# Shaping a minibinder against a bacterial cyclic nucleotide-binding protein

The target is a bacterial protein containing a cyclic nucleotide-binding domain, and the sequence used here may be just one domain of it. The site spans its N-terminal helices and the neighboring strands, mixing hydrophobic side chains with polar groups.

Target sequence: MNINKDLHNLISEIPVFQGFDAEDTEILSQYLFPKELPMDGIVCKEGQHGSFLSFVVSGKLDIIKTVDNKEVIISTISRGDSLGEMALIDGLTRSATVRACNDSTILILRRDSFNTLLEKHPQVGIKILKGVARLLSLNLRKASAQITTYMTMAQ

The binder is a helical protein of 91 residues.

Starting design: MPSRAFRRLRRLLRRARRRIPDPDEFRRQLRRLMRSDDPLKFILIVLLILEFIRRAFPGDEDVTVSASDFDEMSEEELRELIEEFLELLEQ

A model of the two together, with the target as the first chain:
Amino acid sequence: MNINKDLHNLISEIPVFQGFDAEDTEILSQYLFPKELPMDGIVCKEGQHGSFLSFVVSGKLDIIKTVDNKEVIISTISRGDSLGEMALIDGLTRSATVRACNDSTILILRRDSFNTLLEKHPQVGIKILKGVARLLSLNLRKASAQITTYMTMAQ
Amino acid sequence: MPSRAFRRLRRLLRRARRRIPDPDEFRRQLRRLMRSDDPLKFILIVLLILEFIRRAFPGDEDVTVSASDFDEMSEEELRELIEEFLELLEQ
């Protein structure tokens, strides 16, 4: 088996890890761990602390917010998607509940582990920070475009 | 004759087991991974083993392991190591 090569192939699907080579992947393996979730398993709850970044390996998970005491599914994420990018950086409480739709596997990078990674391997940590910044920039552009569309339609 | 990597990792797992007082979550996670049809299950189990060792020896620079340490053993040795890990977690 070629564990390091197969891990590298997996993380190459994740935009946050853009530009990782095999050595970067080997270092990252010292800080990632998996979590298996059964159907309805909870990754994090809205309003609770959860200082970690997560990446979906398999399965589907719903992003859920409470609106007027009702659960609303905002989106569904699957293999290759990530969540918690802001929590990795700012450590604030989670803005949504994440719940597995089926048997799912995620990878977790805790904030304290990421801080250690930054200290010991700053070149790898910088690549992750650039990936997070790129993802946040794209999300902001999407939100801005949606606002513009809504304002145009309201006219 | 088992590889040096296999002997080292087996010894580390046995030491780590004695330092982890409640292995129940690791046992549940390993059992779920072993039942999985995911083609990546061995990578995920390797990451779980790495986390188990890391949690047992926090901040210990002499106990640094990575995915590449597992590539120094055969597939047969990896399967044997995983079985031993499960046995340790069931104790």

Every structure and every effect on binding described here is a computed prediction, not a measurement. Each mutant makes one substitution in the binder and is compared with the working design, the best one so far.

## Helix 3 and the C-terminal part of the binder

We begin with Leu86 to Ala, in the binder's helix 5, where the leucine makes no lasting contact with the target. The mutant is predicted to bind worse. Alanine makes none either, and although binder Glu25 picks up a contact with target Phe33, the interface does not explain the drop. The leucine may support the binder's own fold.

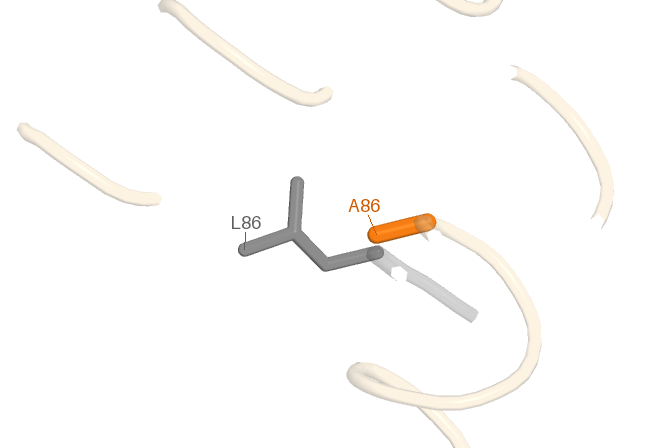
Leu86 to Ala, with the old side chain in gray and the new one in orange; target residues, blue in these close-ups, are too distant to appear. Throughout, dashed lines are the polar contacts of just the one model drawn; the discussion ignores those that don't recur across predictions.

Arg54 to Trp changes a helix 3 residue that lies against target Gln30 and Tyr31 and hydrogen-bonds to the Gln30 backbone. Predicted affinity falls, and the mutant cannot be placed reliably on the target. A rigid indole probably cannot reproduce arginine's long, flexible reach to the backbone.

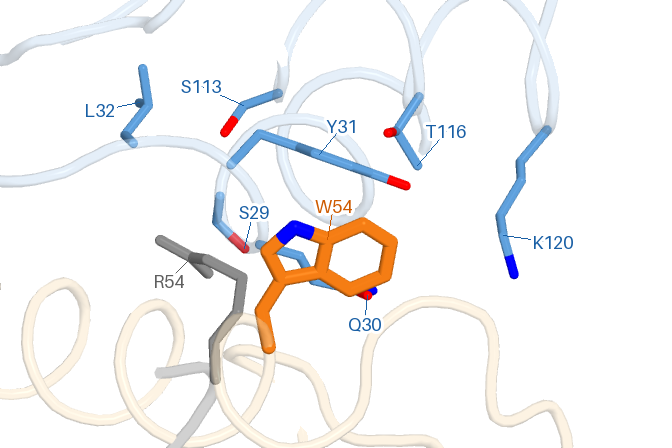
Arg54 to Trp, near target Gln30, Tyr31 and Ser113.

In the loop before helix 4, Val65 only grazes target Gln30. Changing Val65 to Glu is computed to be strongly unfavorable, and leaves the binding mode uncertain. So light a contact hardly accounts for this; perhaps the valine helps hold its loop in shape.

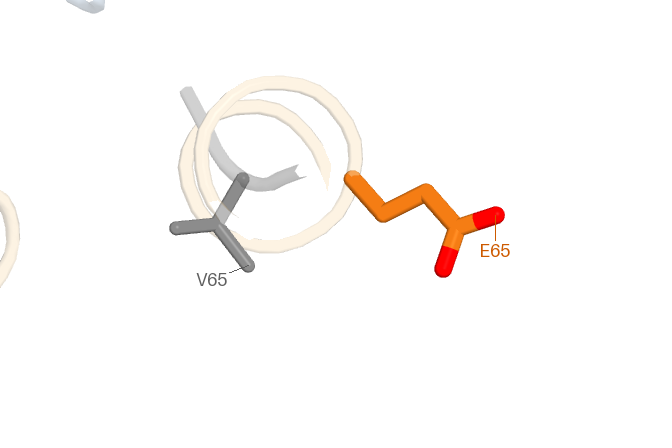
Val65 to Glu, overlaid on the earlier design's pose, with no target residue near enough to show.

Next comes Leu47 to Glu, in the middle of helix 3, where the leucine nestles against target Leu7, Ser29 and Pro34. This mutant is predicted to bind far worse, and no trustworthy complex emerges. The likely cost is burying a carboxylate in largely nonpolar surroundings, with nothing to replace the water it gives up.

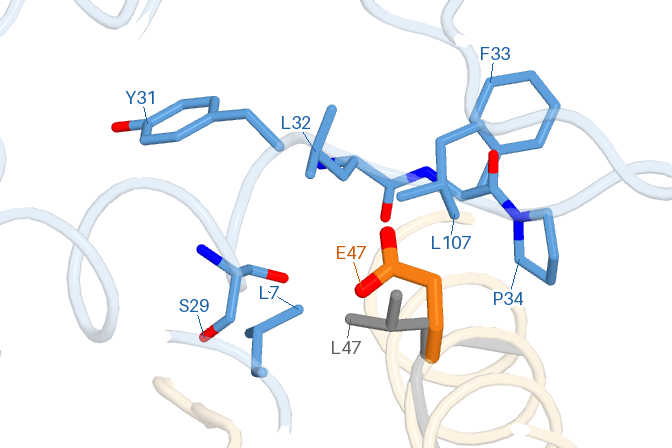
Leu47 to Glu, overlaid on the earlier pose among target Leu7, Ser29, Pro34 and Leu107.

Asp71 to His alters a helix 4 residue that touches target Asn2 and Ile3 and hydrogen-bonds to the backbone of Ile3 and Asn4. Predicted affinity falls sharply, with no dependable pose. Backbone NH groups at the start of a helix lack partners within it, and a small carboxylate suits them well. Histidine, larger and mostly neutral, probably cannot cap the target's helix in the same way.

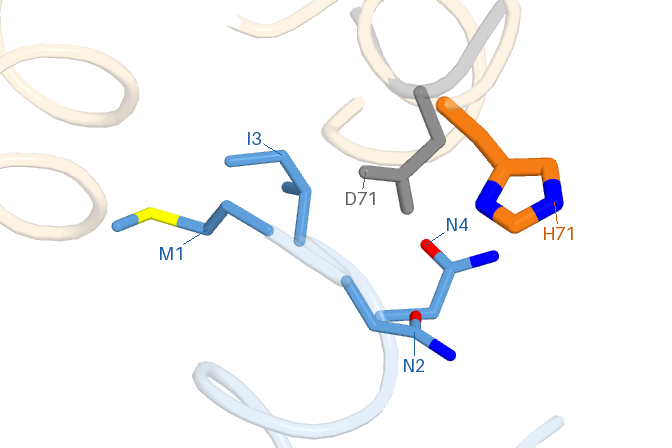
Asp71 to His, beside target Met1, Asn2, Ile3 and Asn4.

## Around target Ser29, Glu36 and Met1

The binder's loop residue Ser66 rests against target Glu26 and hydrogen-bonds to it. Ser66 to Gln is predicted to bind worse. Glutamine still touches Glu26, but the hydrogen bond is gone, suggesting that the short hydroxyl better fits the spacing. Contacts shift elsewhere too: the binder gains some with target Phe33 and Ser113 and loses some with Met1, Leu10 and Glu36.

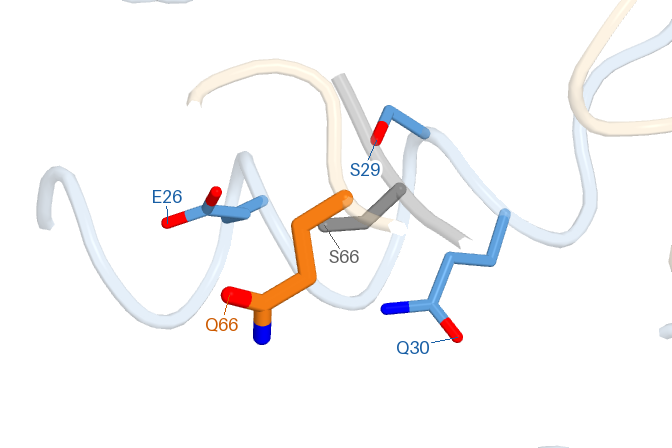
Ser66 to Gln, with target Glu26, Ser29 and Gln30.

In helix 2, Leu33 leans on target Glu36. Leu33 to Met is computed to be unfavorable, and the resulting complex is too uncertain to read. Both side chains are hydrophobic, so the difference may lie in leucine's branched, less flexible shape.

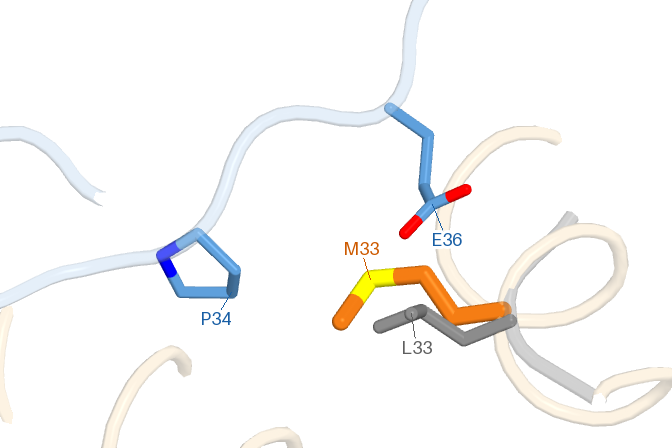
Leu33 to Met, overlaid on the earlier pose near target Pro34 and Glu36.

Leu50 to Met makes the same exchange in helix 3, where the leucine sits against target Ser29. Here predicted affinity falls steeply, and the binder has no well-defined placement. The known contact explains little, though a tight fit could leave no room for methionine's extra length.

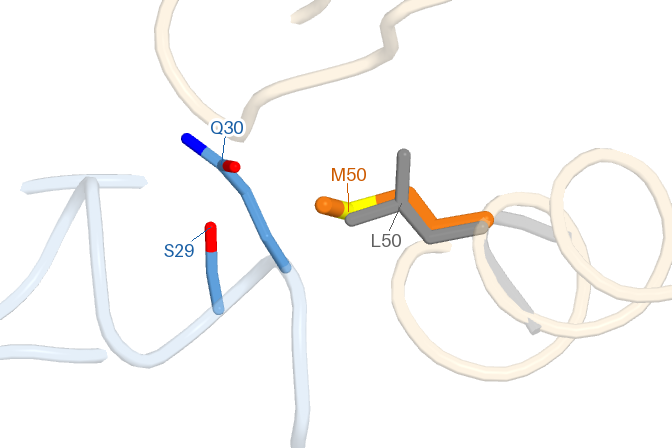
Leu50 to Met, overlaid on the earlier pose beside target Ser29 and Gln30.

At the start of helix 4, the backbone of Ala67 hydrogen-bonds to target Ser29. With Ala67 to Pro, the mutant is predicted to bind worse. The ring touches target Asn4, Leu7 and Ser29, but the hydrogen bond disappears, and binder Ser68 no longer presses on target Glu26. Proline has no backbone NH to donate, and its added packing apparently does not compensate.

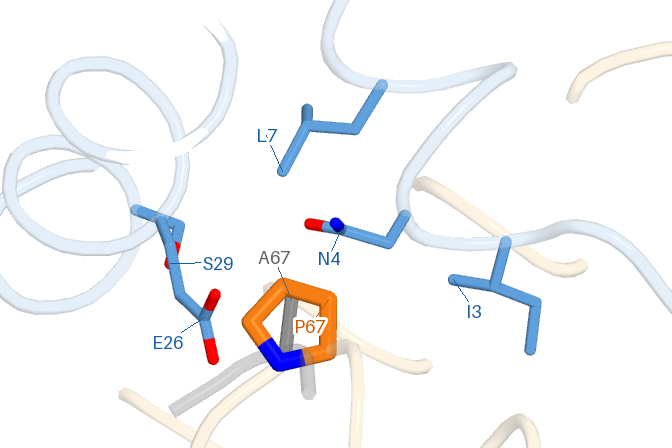
Ala67 to Pro, among target Asn4, Leu7, Glu26 and Ser29.

Val65 to Phe returns to the loop residue that brushes target Gln30. The substitution is computed to be highly unfavorable, with no credible pose. Since a charged replacement and an aromatic one both fare badly, the loop may need valine's compact, branched shape.

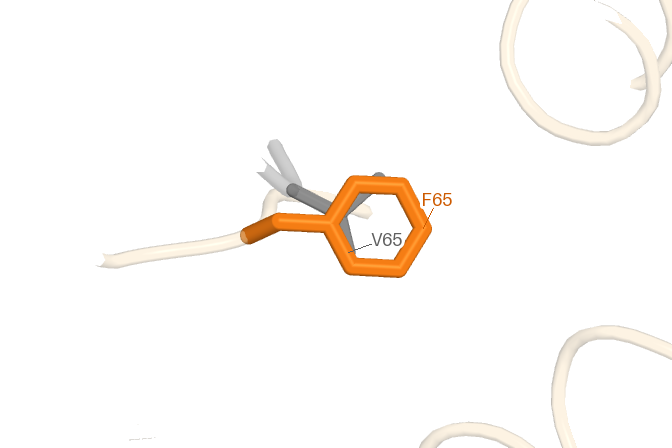
Val65 to Phe, overlaid on the earlier pose, with no target residue within drawing range.

Early in helix 3, Phe42 lies against target Met1. Phe42 to Ile brings a large fall in predicted affinity, and the docking becomes unreliable. The broad ring may provide packing, against the methionine or within the binder, that a smaller aliphatic group cannot.

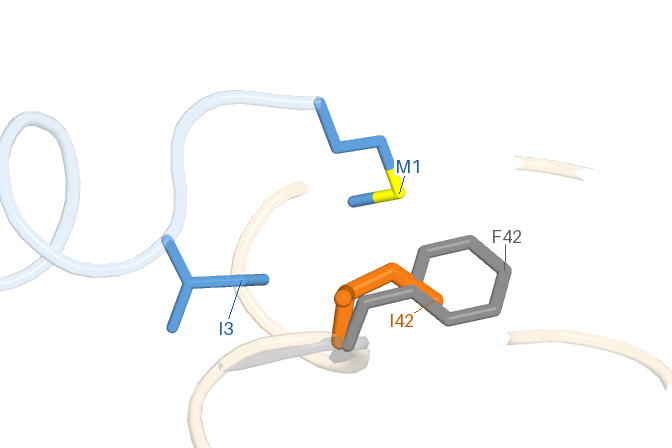
Phe42 to Ile, overlaid on the earlier pose near target Met1 and Ile3.

## Target Phe33 and the surface beside it

Glu51 to Asn changes a helix 3 residue that rests on target Phe33. The mutant is predicted to bind far better and becomes the working design. Asparagine keeps that contact and adds a hydrogen bond to the backbone of target Leu32. Binder Glu25, Phe26 and Gln29 also settle onto Phe33, while some contacts go, including the bond from binder Ala67 to target Ser29. An amide can donate to a backbone carbonyl where a carboxylate cannot, and removing the charge may help helix 2 close over the aromatic ring.

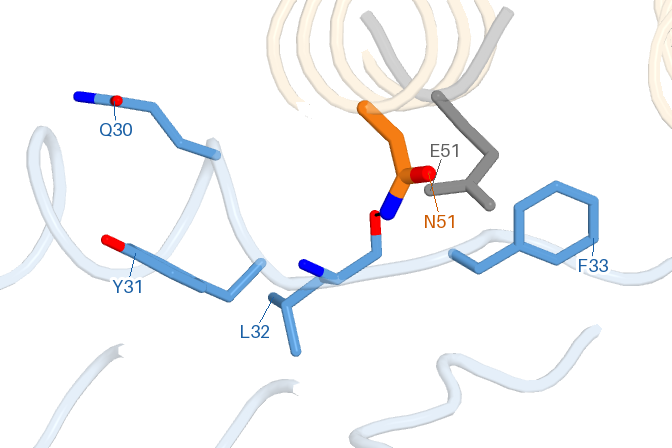
Glu51 to Asn, with target Gln30, Tyr31, Leu32 and Phe33.

In the loop after helix 3, the backbone of Pro58 now hydrogen-bonds to target Lys120. With Pro58 to Glu, predicted affinity rises, and the substitution joins Asn51 in the working design. The glutamate instead lies against target Thr116 and hydrogen-bonds to it, while binder Asn51 loses its contact with target Phe33. The gain plausibly comes from a polar side chain long enough to reach the threonine.

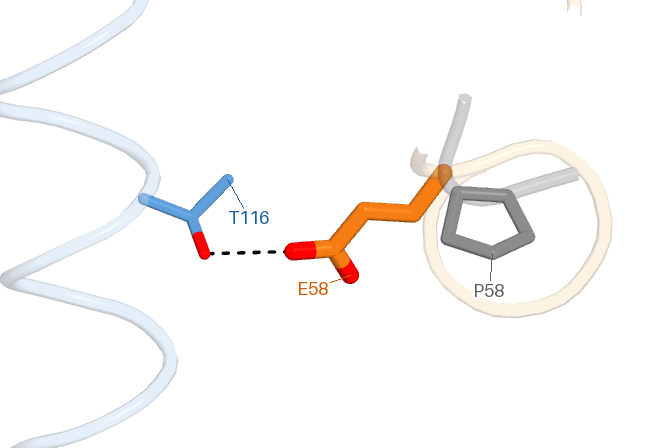
Pro58 to Glu, next to target Thr116.

Glu25 to Tyr replaces one of the helix 2 residues lying on target Phe33. This mutant is predicted to bind much worse. Tyrosine still touches the ring, and binder Asn51 regains it, but binder Gln29 slips off. Hydrogen bonds from binder Ser36 to target Glu36 and from binder Asp38 to target Thr105 also break. Pairing aromatics can be attractive, but here the added bulk may displace helix 2 and the following loop.

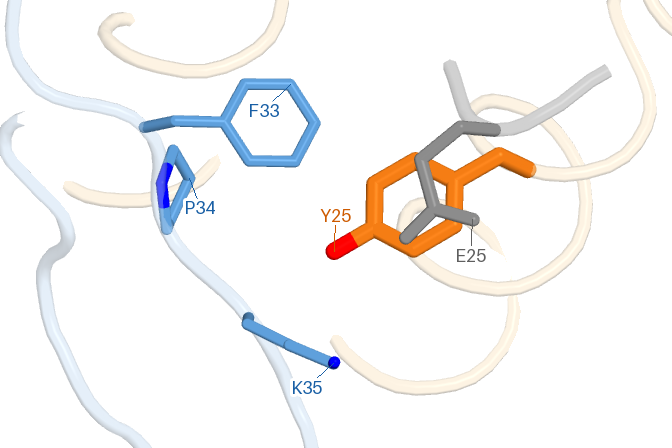
Glu25 to Tyr, beside target Phe33, Pro34 and Lys35.

Asn51 to Ser shortens the side chain that bonds to the backbone of target Leu32. The change is computed to be unfavorable. Serine only skims target Gln30, Leu32 and Phe33, and the hydrogen bond is lost, as is the one between binder Asp38 and target Thr105. Together with the glutamate result, this suggests the position needs a neutral donor with enough reach.

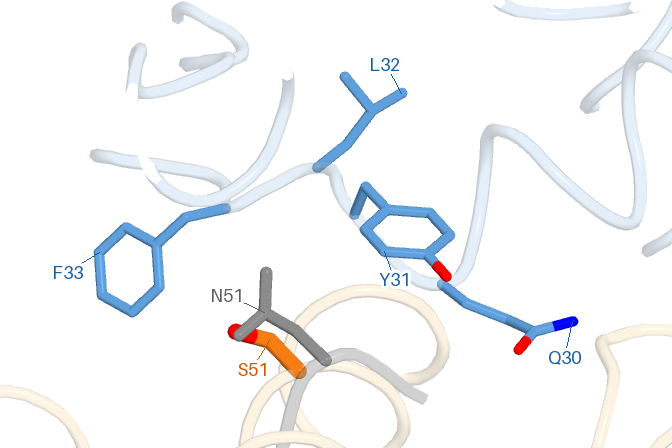
Asn51 to Ser, with target Gln30, Tyr31, Leu32 and Phe33.

## The start of helix 3 and the loop before it

Ile43 to Phe enlarges a helix 3 residue that touches target Asp6 and Leu7. Predicted affinity is essentially unchanged, so the working design keeps isoleucine. The ring extends to target Ile3 and Leu10 as well, but binder Leu47 loses target Leu7 and binder Leu50 loses target Ser29. The extra packing seems to be offset by looser contact farther along the helix.

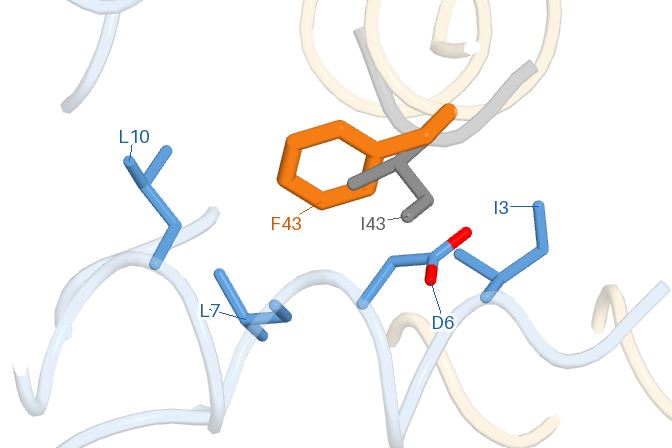
Ile43 to Phe, against target Ile3, Asp6, Leu7 and Leu10.

One turn along, Val46 meets target Ile3. Val46 to Arg is computed to be very unfavorable, and no convincing arrangement is found for the pair. A long, charged side chain probably fits poorly where small hydrophobic groups meet.

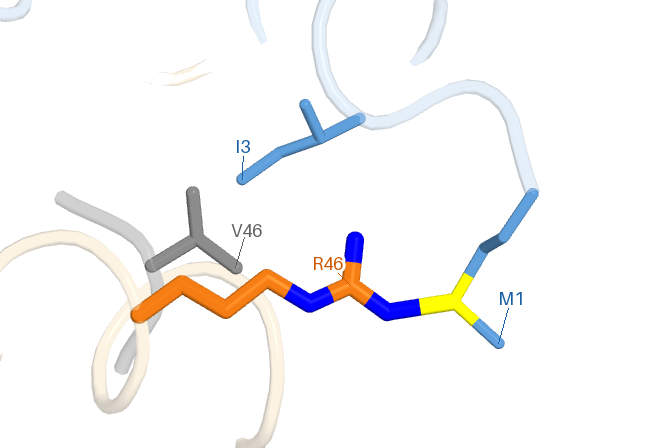
Val46 to Arg, near target Met1 and Ile3.

The binder's loop residue Asp38 hydrogen-bonds to target Ser58 and Thr105 and sits close to target Glu36, which is also negative. Asp38 to Asn is predicted to bind better and is carried forward. Asparagine keeps the bond to Thr105, though the one to Ser58 goes, as does the bond from binder Ser36 to target Glu36. Relief of charge repulsion likely outweighs those losses.

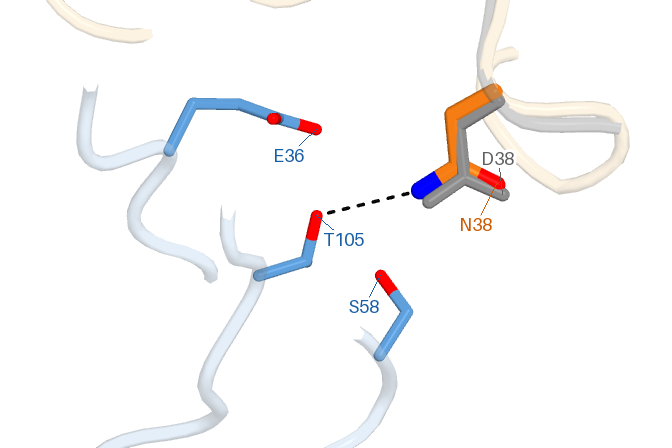
Asp38 to Asn, with target Glu36, Ser58 and Thr105.

## What this target wants from a binder

The best design combines Glu51 to Asn, Pro58 to Glu and Asp38 to Asn. It is predicted to bind far better than the starting design, and its interface is modelled with confidence.

Final design: MPSRAFRRLRRLLRRARRRIPDPDEFRRQLRRLMRSDNPLKFILIVLLILNFIRRAFEGDEDVTVSASDFDEMSEEELRELIEEFLELLEQ

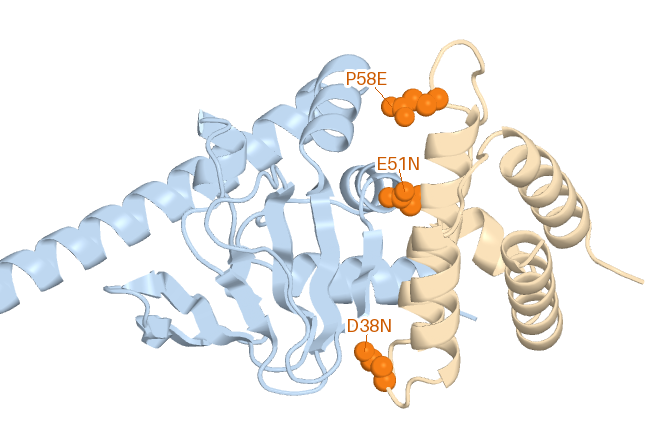
The final complex, with the target in pale blue, the binder in pale orange and the side chains that differ from the start as orange spheres.

The predictions favor a hydrophobic face on the binder's helix 3: Val46 against target Ile3, Leu47 against Leu7 and Pro34, and Leu50 against Ser29. Binder position 43 accepts isoleucine or phenylalanine. In helix 2, Glu25, Phe26 and Gln29 cover target Phe33, and Leu33 meets target Glu36.

Around this core, they favor polar groups of the right length and charge. Binder Asn51 and Arg54 bond to the target backbone at Leu32 and Gln30, and Asp71 caps the target's first helix. Binder Ser66 pairs with target Glu26, Glu58 with target Thr116, and the neutral Asn38 with target Thr105.

They disfavor charge at binder positions 46 and 47, acids at 38 and 51, proline at 67, and the aromatic replacements tried at 25, 54 and 65. Even swaps between hydrophobic residues at 33, 42 and 50 lower predicted affinity. Binder Val65 and Leu86 are also worth keeping despite little or no contact with the target, possibly because they hold the binder in shape.